Nanobody mutants against mannose-6-phosphate isomerase

Target, mannose-6-phosphate isomerase from Limosilactobacillus fermentum: MDMQVDEVVIPAATSFTWDDTSQNLILIVLAGHLFFNDQVAGPDQTLVVPAGQTTTLTVDGQEALHALLMVHQAPTMLAAPLLGC

Starting nanobody, numbered sequentially along the chain: DVQLVESGGGLVQPGGSLRLSCAASGFTFSFYVMGWFRQAPGKEREFIGAINKRRGITYYAVSEKGRFTISRDNSKNTLYLQMNSLRPEDTAVYYCAALTRLYYGSLFEEDFDYWGQGTLVTVSS

Modelled complex:
Amino acid sequence: MDMQVDEVVIPAATSFTWDDTSQNLILIVLAGHLFFNDQVAGPDQTLVVPAGQTTTLTVDGQEALHALLMVHQAPTMLAAPLLGC
Amino acid sequence: DVQLVESGGGLVQPGGSLRLSCAASGFTFSFYVMGWFRQAPGKEREFIGAINKRRGITYYAVSEKGRFTISRDNSKNTLYLQMNSLRPEDTAVYYCAALTRLYYGSLFEEDFDYWGQGTLVTVSS
């Protein structure tokens, strides 16, 4: 079972927006600092950005962000898998 | 065989708006992060923003203060930059670029693999 993980480096003083109705965004900070709703996430911290609302996050003004990005969806994967081939 | 072609540049008055387009060919457009950069005369090329493949993440340099909007139309293989409230300091050559790595993405200029030729935007009173 492969997990889709994107590694990203985002320049200092960059904002980004998560705007998805069904999937949470999971951010694992490797270096730098990320600001969200008066909170900060730094190295070795994980941030979960919820689905269903528009959320803007801002990278620190002096230091780039190095992070892992994942999406988390809640599908029912245990339902009747395709049999065949 | 990868091509990125910007269009829509021109002369505009301060306070005006302009929409740039970037037509892409030679690759599967929907799989890659696309970005906009600009270079003013005598300055280094600077990052404006980027849009992730199909996950709906849009990145902006904070200095733009909400004046610019990046979008993409994957059915037309086209990237857009909407620029509002233009100022003389926005005068630059604007470039679109593609980041073709699937699992690692740096939004620094040196990590974008393909570049358009640029389109000139002049904001003059």
């Amino acid at each position: 079972m492969d997990m889709q993980v994107d590694e990203v480096v985002i320049p200092a003083a960059t904002s980004f927006t998560w705007d998805d109705t069904s999937q949470n965004l999971i951010l694992i900070v490797l270096a730098g600092h990320l600001f969200f709703n008066d909170q900060v996430a730094g190295p070795d911290q994980t941030l979960v950005v919820p689905a269903g609302q528009t959320t803007t996050l801002t990278v620190d003004g002096q230091e780039a962000l190095h992070a892992l990005l994942m999406v988390h969806q809640a599908p029912t994967m245990l339902a009747a898998p395709l049999l065949g081939c | 065989d990868v091509q990125l072609v910007e269009s829509g540049g021109g002369l505009v008055q301060p306070g005006g708006s302009l929409r740039l387009s970037c037509a892409a060919s030679g690759f599967t457009f929907s799989f890659y992060v696309m970005g906009w950069f600009r270079q003013a005369p005598g300055k280094e090329r600077e990052f404006i923003g980027a849009i992730n493949k199909r996950r709906g993440i849009t990145y902006y340099a904070v200095s733009e203060k909400g004046r610019f909007t990046i979008s993409r139309d994957n059915s037309k293989n086209t990237l857009y930059l909407q620029m509002n409230s233009l100022r003389p300091e926005d005068t630059a050559v604007y470039y679109c670029a593609a980041l073709t790595r699937l699992y690692y993405g740096s939004l620094f200029e040196e990590d974008f693999d393909y570049w358009g030729q640029g389109t000139l935007v002049t904001v003059s009173s």

Every structure and binding outcome here is a computed prediction, and nothing is measured.

Mutant 1. Should the binder carry Y104W, its predicted affinity will fall below that of the starting design, the running best. The binder's Tyr104, in CDR3, rests against target Glu7 and Val9. With tryptophan there is no reliable pose, so the idea that its larger ring fits poorly is only an inference. Tyr104 stays.

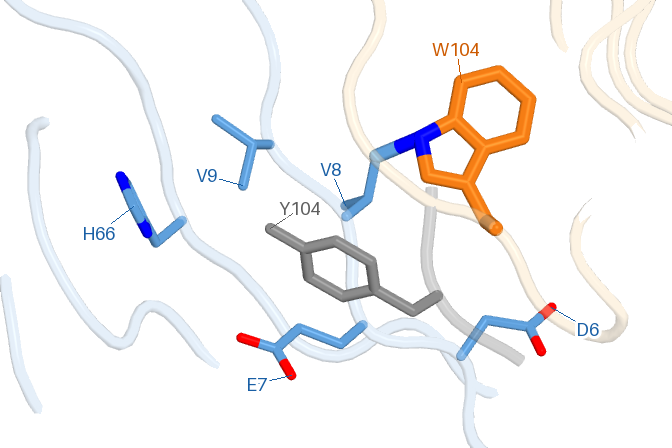
Y104W near target Glu7, Val8 and Val9, with the old side chain gray, the new one orange and target residues blue. In every panel, a dashed line is a polar contact in that particular model; the discussion ignores those that don't recur across predictions.

Mutant 2. The Y59V, Y103H variant is expected to bind far less tightly than the running best. Tyr59 in CDR2 covers target Ile10 and Phe16, while Tyr103 in CDR3 makes a backbone hydrogen bond with target Glu7. The mutant cannot be placed with confidence. Valine may be too short for that hydrophobic patch, but neither mutation is isolated. Both are dropped.

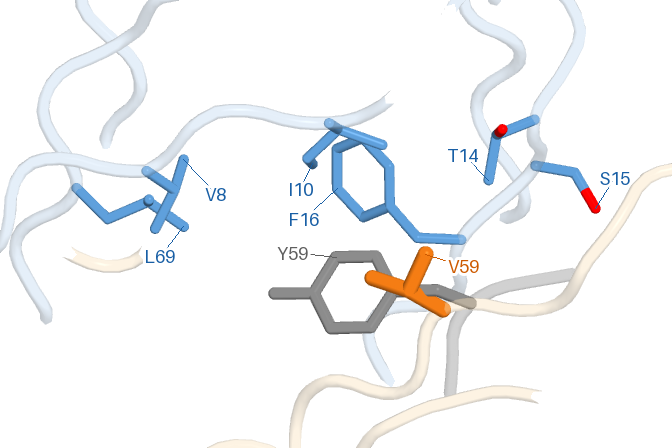
Y59V with target Ile10, Thr14 and Phe16.

Mutant 3. My guess, from the prediction, is that S106V greatly weakens binding. Ser106 in CDR3 lies against target Val9, and the mutant has no dependable pose. A branched side chain may crowd a spot that suits a small one. Ser106 stays.

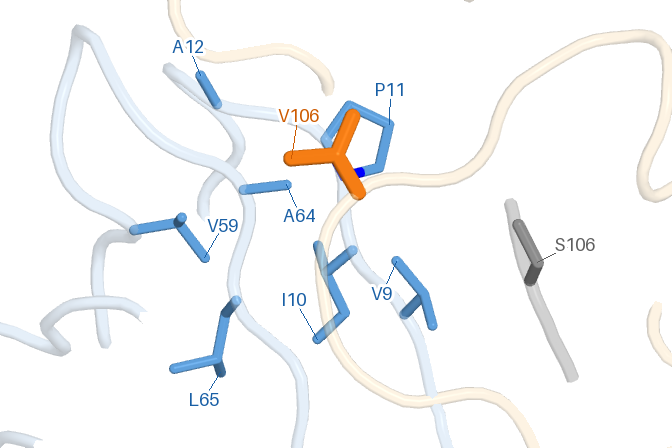
S106V laid onto the earlier design's pose, with target Val9, Ile10 and Pro11.

Mutant 4. Y104F with F108V is worth a look, because the pair severely impairs predicted binding. The binder's Tyr104 meets target Glu7 and Val9, and Phe108, also in CDR3, sits among target Val9, Pro11 and Ala64. The new contacts are uncertain. Losing a ring is a bigger chemical change than losing a hydroxyl, but the effects cannot be separated. Neither is kept.

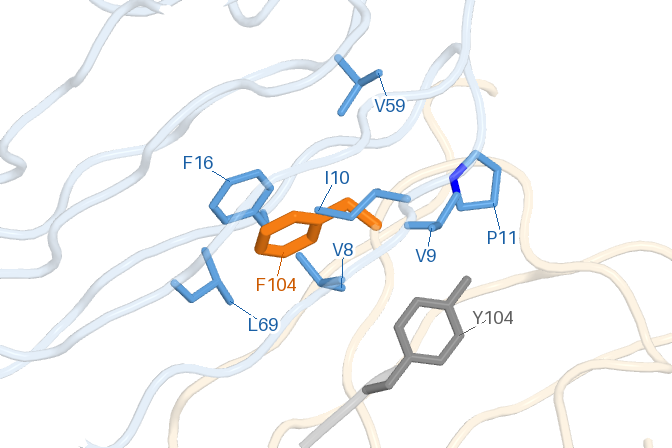
Y104F laid onto the earlier design's pose, with target Val8, Val9 and Ile10.

Mutant 5. Per the model, L107K probably impairs recognition of the target. Leu107 in CDR3 pairs its backbone with target Val9 and leans on target Ile10 and Pro11. Lysine yields no trustworthy pose, perhaps because its charge is poorly accommodated beside those nonpolar residues. Leu107 stays.

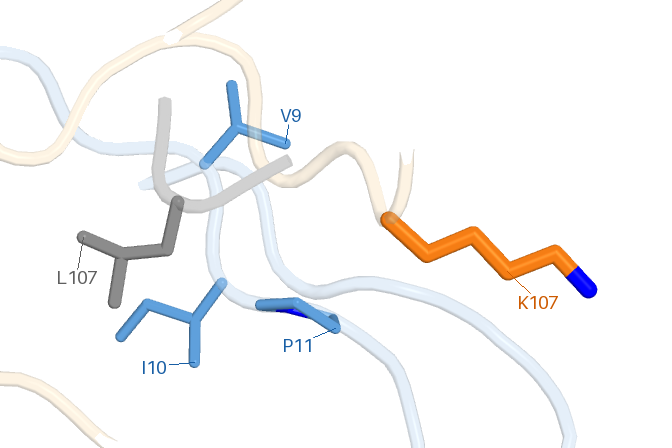
L107K laid onto the earlier design's pose, with target Val9, Ile10 and Pro11.

Mutant 6. As a result of R55N and S106F, computed affinity decreases sharply. Arg55 in CDR2 lies against target Trp18, and the binder's Ser106 against target Val9. Where their replacements sit is unresolved. The result fits a preference for a small residue at 106, although shortening Arg55 could also contribute. Both are dropped.

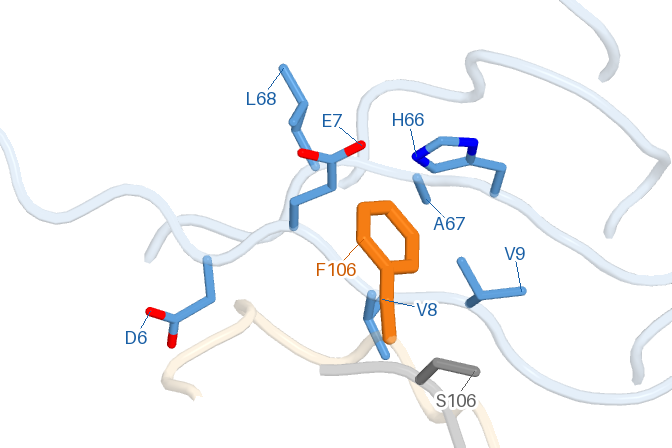
S106F laid onto the earlier design's pose, with target Glu7, Val9 and His66.

Mutant 7. Should the binder carry F108Y, its modelled affinity will fall steeply. The binder's Phe108 contacts target Val9, Pro11 and Ala64, all nonpolar. Tyrosine adds only a hydroxyl, yet no reliable pose remains, which suggests that this patch lacks the room or a polar partner for it. Phe108 stays.

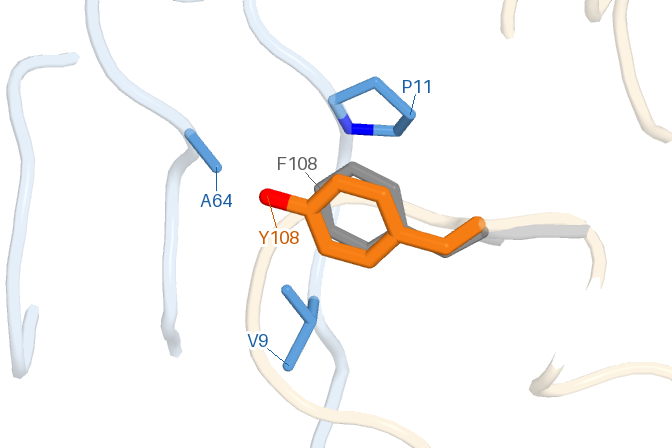
F108Y laid onto the earlier design's pose, with target Val9, Pro11 and Ala64.

Mutant 8. The Y103F, Y104R variant is predicted to bind less tightly than the running best. The binder's Tyr103 bonds to target Glu7 through the backbone, which phenylalanine could in principle preserve. Arginine at 104 gives up the ring lying on target Glu7 and Val9. It might attract the glutamate, but the pose is too uncertain to tell. Neither is kept.

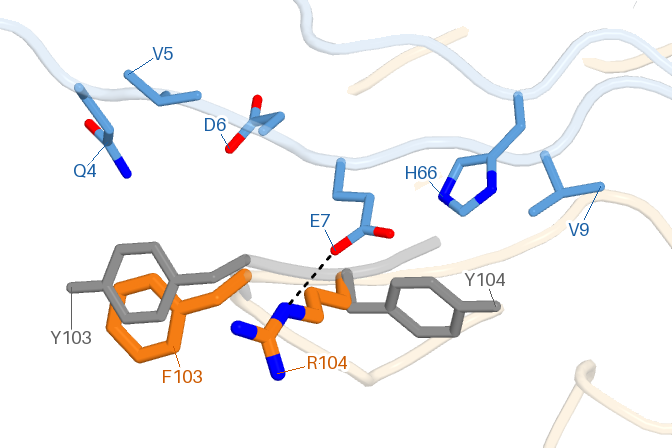
Y103F and Y104R with target Asp6, Glu7 and Val9.

Mutant 9. My guess, going by the model, is that S106V with L107Y weakens binding greatly. The original binder residues cover target Val9, Ile10 and Pro11, and the mutant has no well-defined placement. S106V alone already brings a large predicted loss, so this says little about tyrosine at 107. Both are dropped.

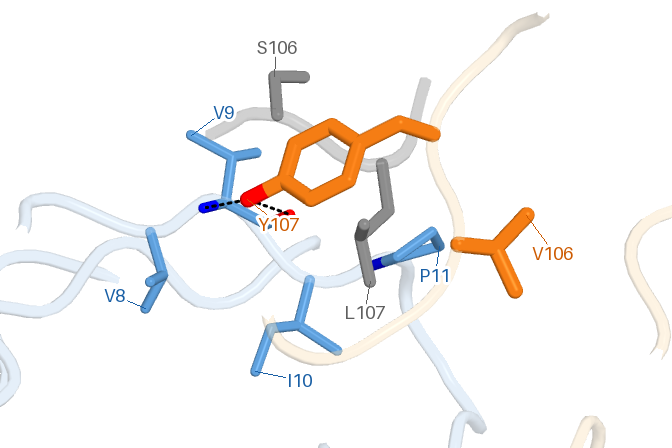
L107Y and S106V with target Val9, Ile10 and Pro11.

Mutant 10. R55T with L107V deserves a look, because the pair strongly impairs modelled binding. The binder's Arg55 reaches target Trp18, and its Leu107 reaches target Ile10 and Pro11. The shorter, beta-branched replacements may fall short of those partners, but no dependable pose shows this, and either could be responsible. The starting design remains the running best.

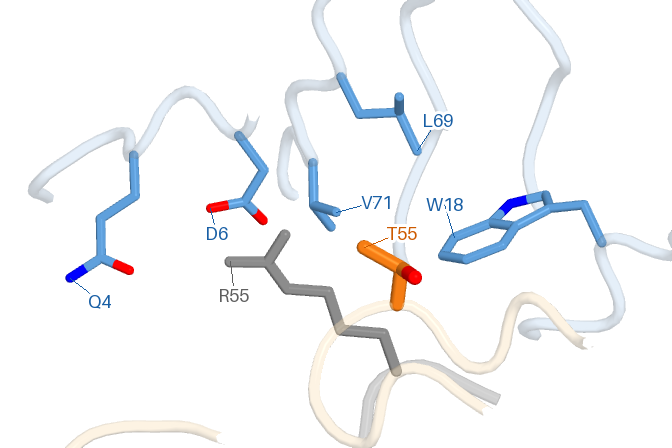
R55T with target Asp6, Trp18 and Leu69.

Mutant 11. Per the model, G105Y probably enhances recognition of the target by a wide margin. Gly105 in CDR3 offers only backbone hydrogen bonds to target Glu7 and Val9. Tyrosine keeps these, lies against target Asp6 and Val8, and hydrogen bonds to Asp6. Elsewhere, the binder's Tyr59 picks up target Thr14, while its Tyr104 loses target Val9. The ring plausibly covers strand surface that glycine leaves bare. This mutant becomes the running best.

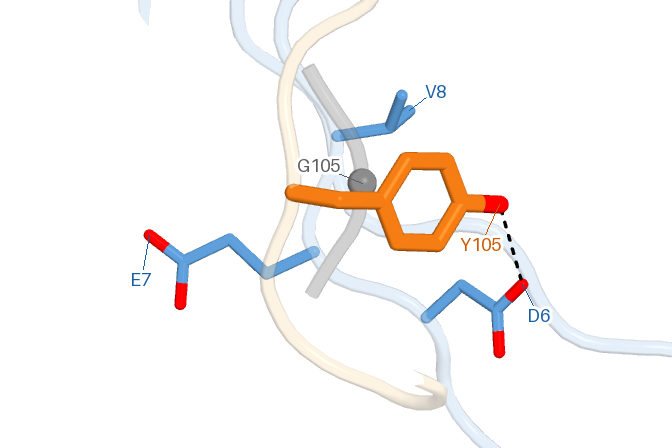
G105Y with target Asp6, Glu7 and Val8.

Mutant 12. As a result of Y32S and G56L, predicted affinity increases. Neither position 32 in CDR1 nor 56 in CDR2 touches the target consistently, before or after. The binder's Arg55 and Ile57 gain contact with target Leu69, and its Tyr105 loses the hydrogen bond to target Asp6. CDR2 may settle differently, but the contacts do not clearly explain the gain. Both mutations join the running best.

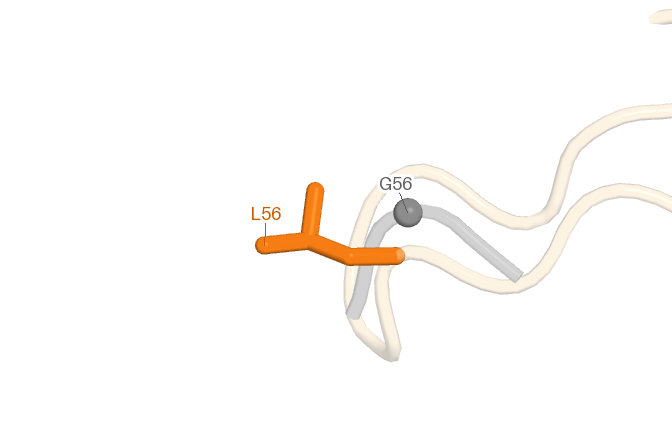
G56L, with no target residue close enough to be drawn.

Mutant 13. Should the binder carry R54V and R55M, its computed affinity will fall. In the running best these CDR2 arginines form salt bridges with target Asp6, and Arg55 also bonds to the backbone of target Gln4 and touches target Leu69 and Val71. Now Val54 rests on target Gln4, Met55 rests on target Asp6, Leu69, Met70 and Val71, and the binder's Ile57 loses Leu69. The new packing apparently cannot make up for leaving Asp6 without a positive partner. Both are dropped.

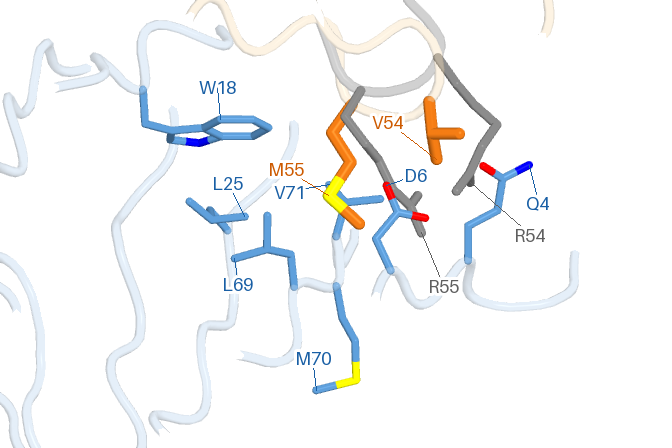
R55M and R54V with target Gln4, Asp6, Leu69, Met70 and Val71.

Mutant 14. The D111F variant is expected to bind about as well as the running best. Position 111 in CDR3 makes no lasting target contact as either aspartate or phenylalanine, which probably explains the tolerance. The mutation is not carried forward.

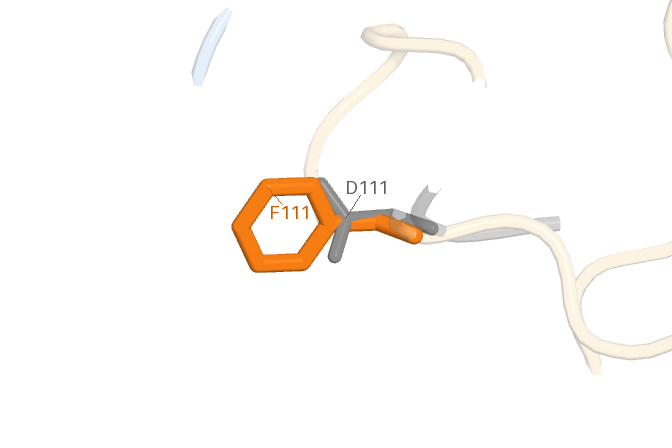
D111F, with no target residue near enough to be drawn.

Mutant 15. My guess, from the computed result, is that Y59M greatly weakens binding. Methionine touches the same target residues as tyrosine, Ile10, Thr14 and Phe16, and the only loss is between the binder's Arg55 and target Val71. Those contacts hardly explain so large a drop. A flat, rigid ring may fit this surface better than a flexible chain. Tyr59 stays.

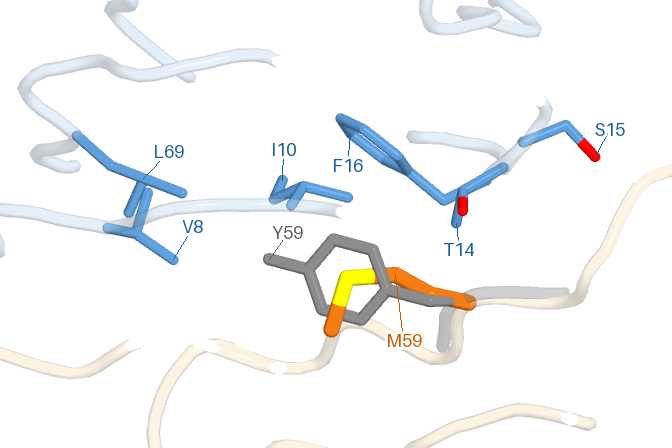
Y59M with target Ile10, Thr14 and Phe16.

Mutant 16. R55I with Y104H is worth a look, because the pair scarcely moves predicted binding. Ile55 trades arginine's polar bonds and its contacts with target Leu69 and Val71 for packing against target Asp6 and Trp18. His104 still meets target Glu7. The binder's Tyr105 regains its hydrogen bond to Asp6, while its Ile57 loses Leu69. The binder's Arg54 remains to pair with Asp6, which may explain the contrast with mutant 13. The running best is unchanged.

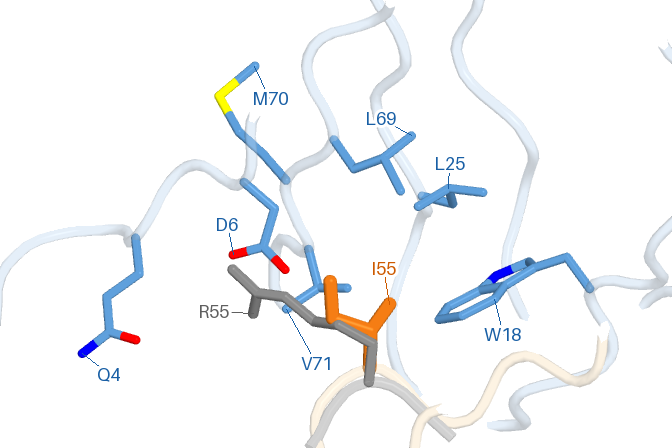
R55I with target Asp6, Trp18 and Leu69.

Mutant 17. Per the model, Y105L probably impairs recognition severely. Leucine keeps the backbone bonds to target Glu7 and Val9 and the contact with target Val8, and also touches target Asp6. However, the binder's Arg54 and Arg55 lose their salt bridges to Asp6, and Arg55 its bond to target Gln4. Since glycine also fares much worse than tyrosine, the aromatic side chain itself seems to matter. Tyr105 stays.

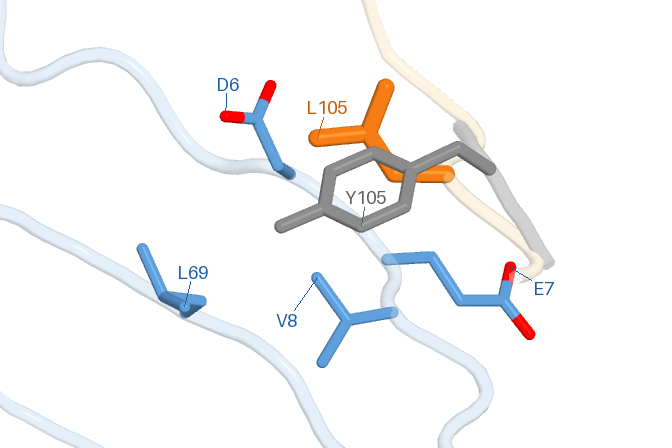
Y105L with target Asp6, Glu7, Val8 and Leu69.

Mutant 18. As a result of K53R and L56N, modelled affinity increases. Neither CDR2 position has a stable target contact beforehand. Arg53 now forms a salt bridge with target Asp6, while the binder's Arg54 and Arg55 lose theirs and Arg55 releases target Gln4. Asn56 lies against target Trp18 and Asp20, hydrogen bonds to Asp20 and pairs its backbone with target Asp19. The binder's Thr58 also gains a backbone bond with target Thr17. Longer pairing along this strand may help, though the credit cannot be divided. Both mutations enter the running best.

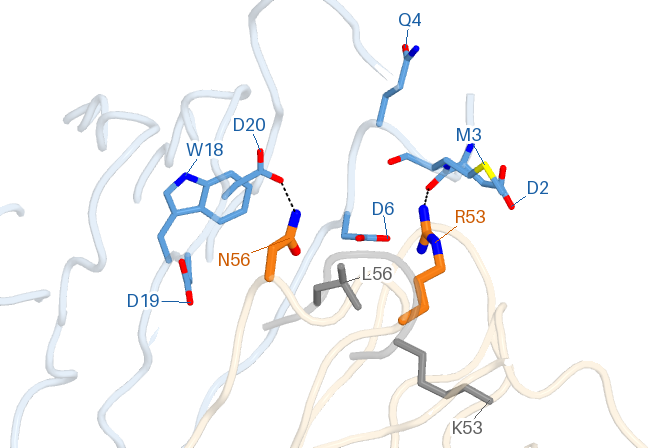
L56N and K53R with target Asp6, Trp18, Asp19 and Asp20.

Mutant 19. Should the binder carry N56D, its predicted affinity will fall. Aspartate preserves the packing against target Trp18 and Asp20 and the backbone bond with target Asp19. The hydrogen bond to Asp20, however, gives way to a close approach of negative charges. Because the shape barely changes, repulsion and the missing donor are the likely causes. Asn56 stays.

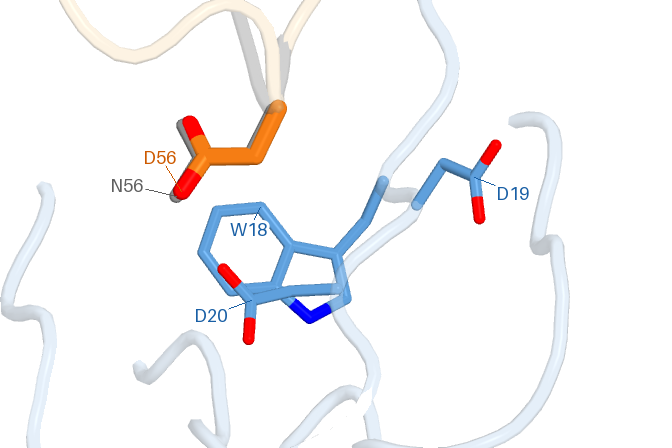
N56D with target Trp18, Asp19 and Asp20.

The best design overall is mutant 18, carrying Y32S, K53R, G56N and G105Y relative to the start. It is predicted to bind far better than the starting design, and its interface is modelled with confidence.

Final sequence: DVQLVESGGGLVQPGGSLRLSCAASGFTFSFSVMGWFRQAPGKEREFIGAINRRRNITYYAVSEKGRFTISRDNSKNTLYLQMNSLRPEDTAVYYCAALTRLYYYSLFEEDFDYWGQGTLVTVSS

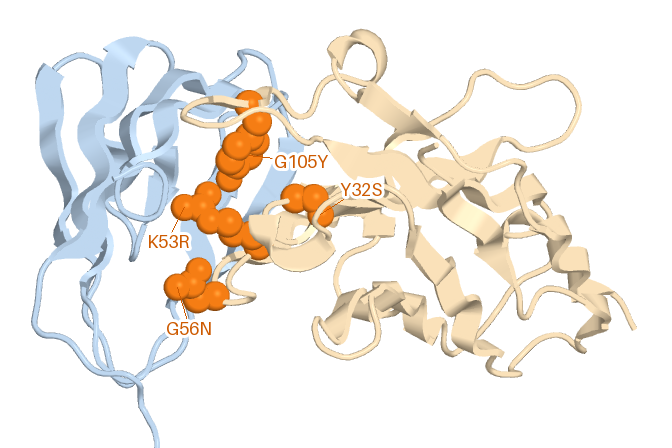
The whole final complex, with the target pale blue, the binder pale orange and side chains that differ from the start as orange spheres.

The predictions favor a binder that pairs its backbone with two stretches of target strand. Binder positions 103, 105 and 107 bond to target Glu7 and Val9, while 56, 58 and the framework positions 60 and 62 bond to target Asp19, Thr17, Ser15 and Ala13, respectively.

On that base they favor aromatic binder side chains: Tyr105 over target Asp6 and Val8, Tyr59 over target Ile10, Thr14 and Phe16, and Phe108 against target Val9, Pro11 and Ala64. They also favor a small serine at 106, a nonpolar leucine at 107, a CDR2 arginine within reach of target Asp6, and a neutral hydrogen bond donor at 56 beside target Asp20. Binder position 111 looks tolerant, as does the combination of Ile55 and His104.

The predictions argue against tryptophan at 104, glycine or leucine at 105, extra bulk at 106, lysine at 107, a hydroxyl on the ring at 108 and loss of the ring at 59. They likewise disfavor leaving target Asp6 without an arginine partner or placing a negative charge next to target Asp20.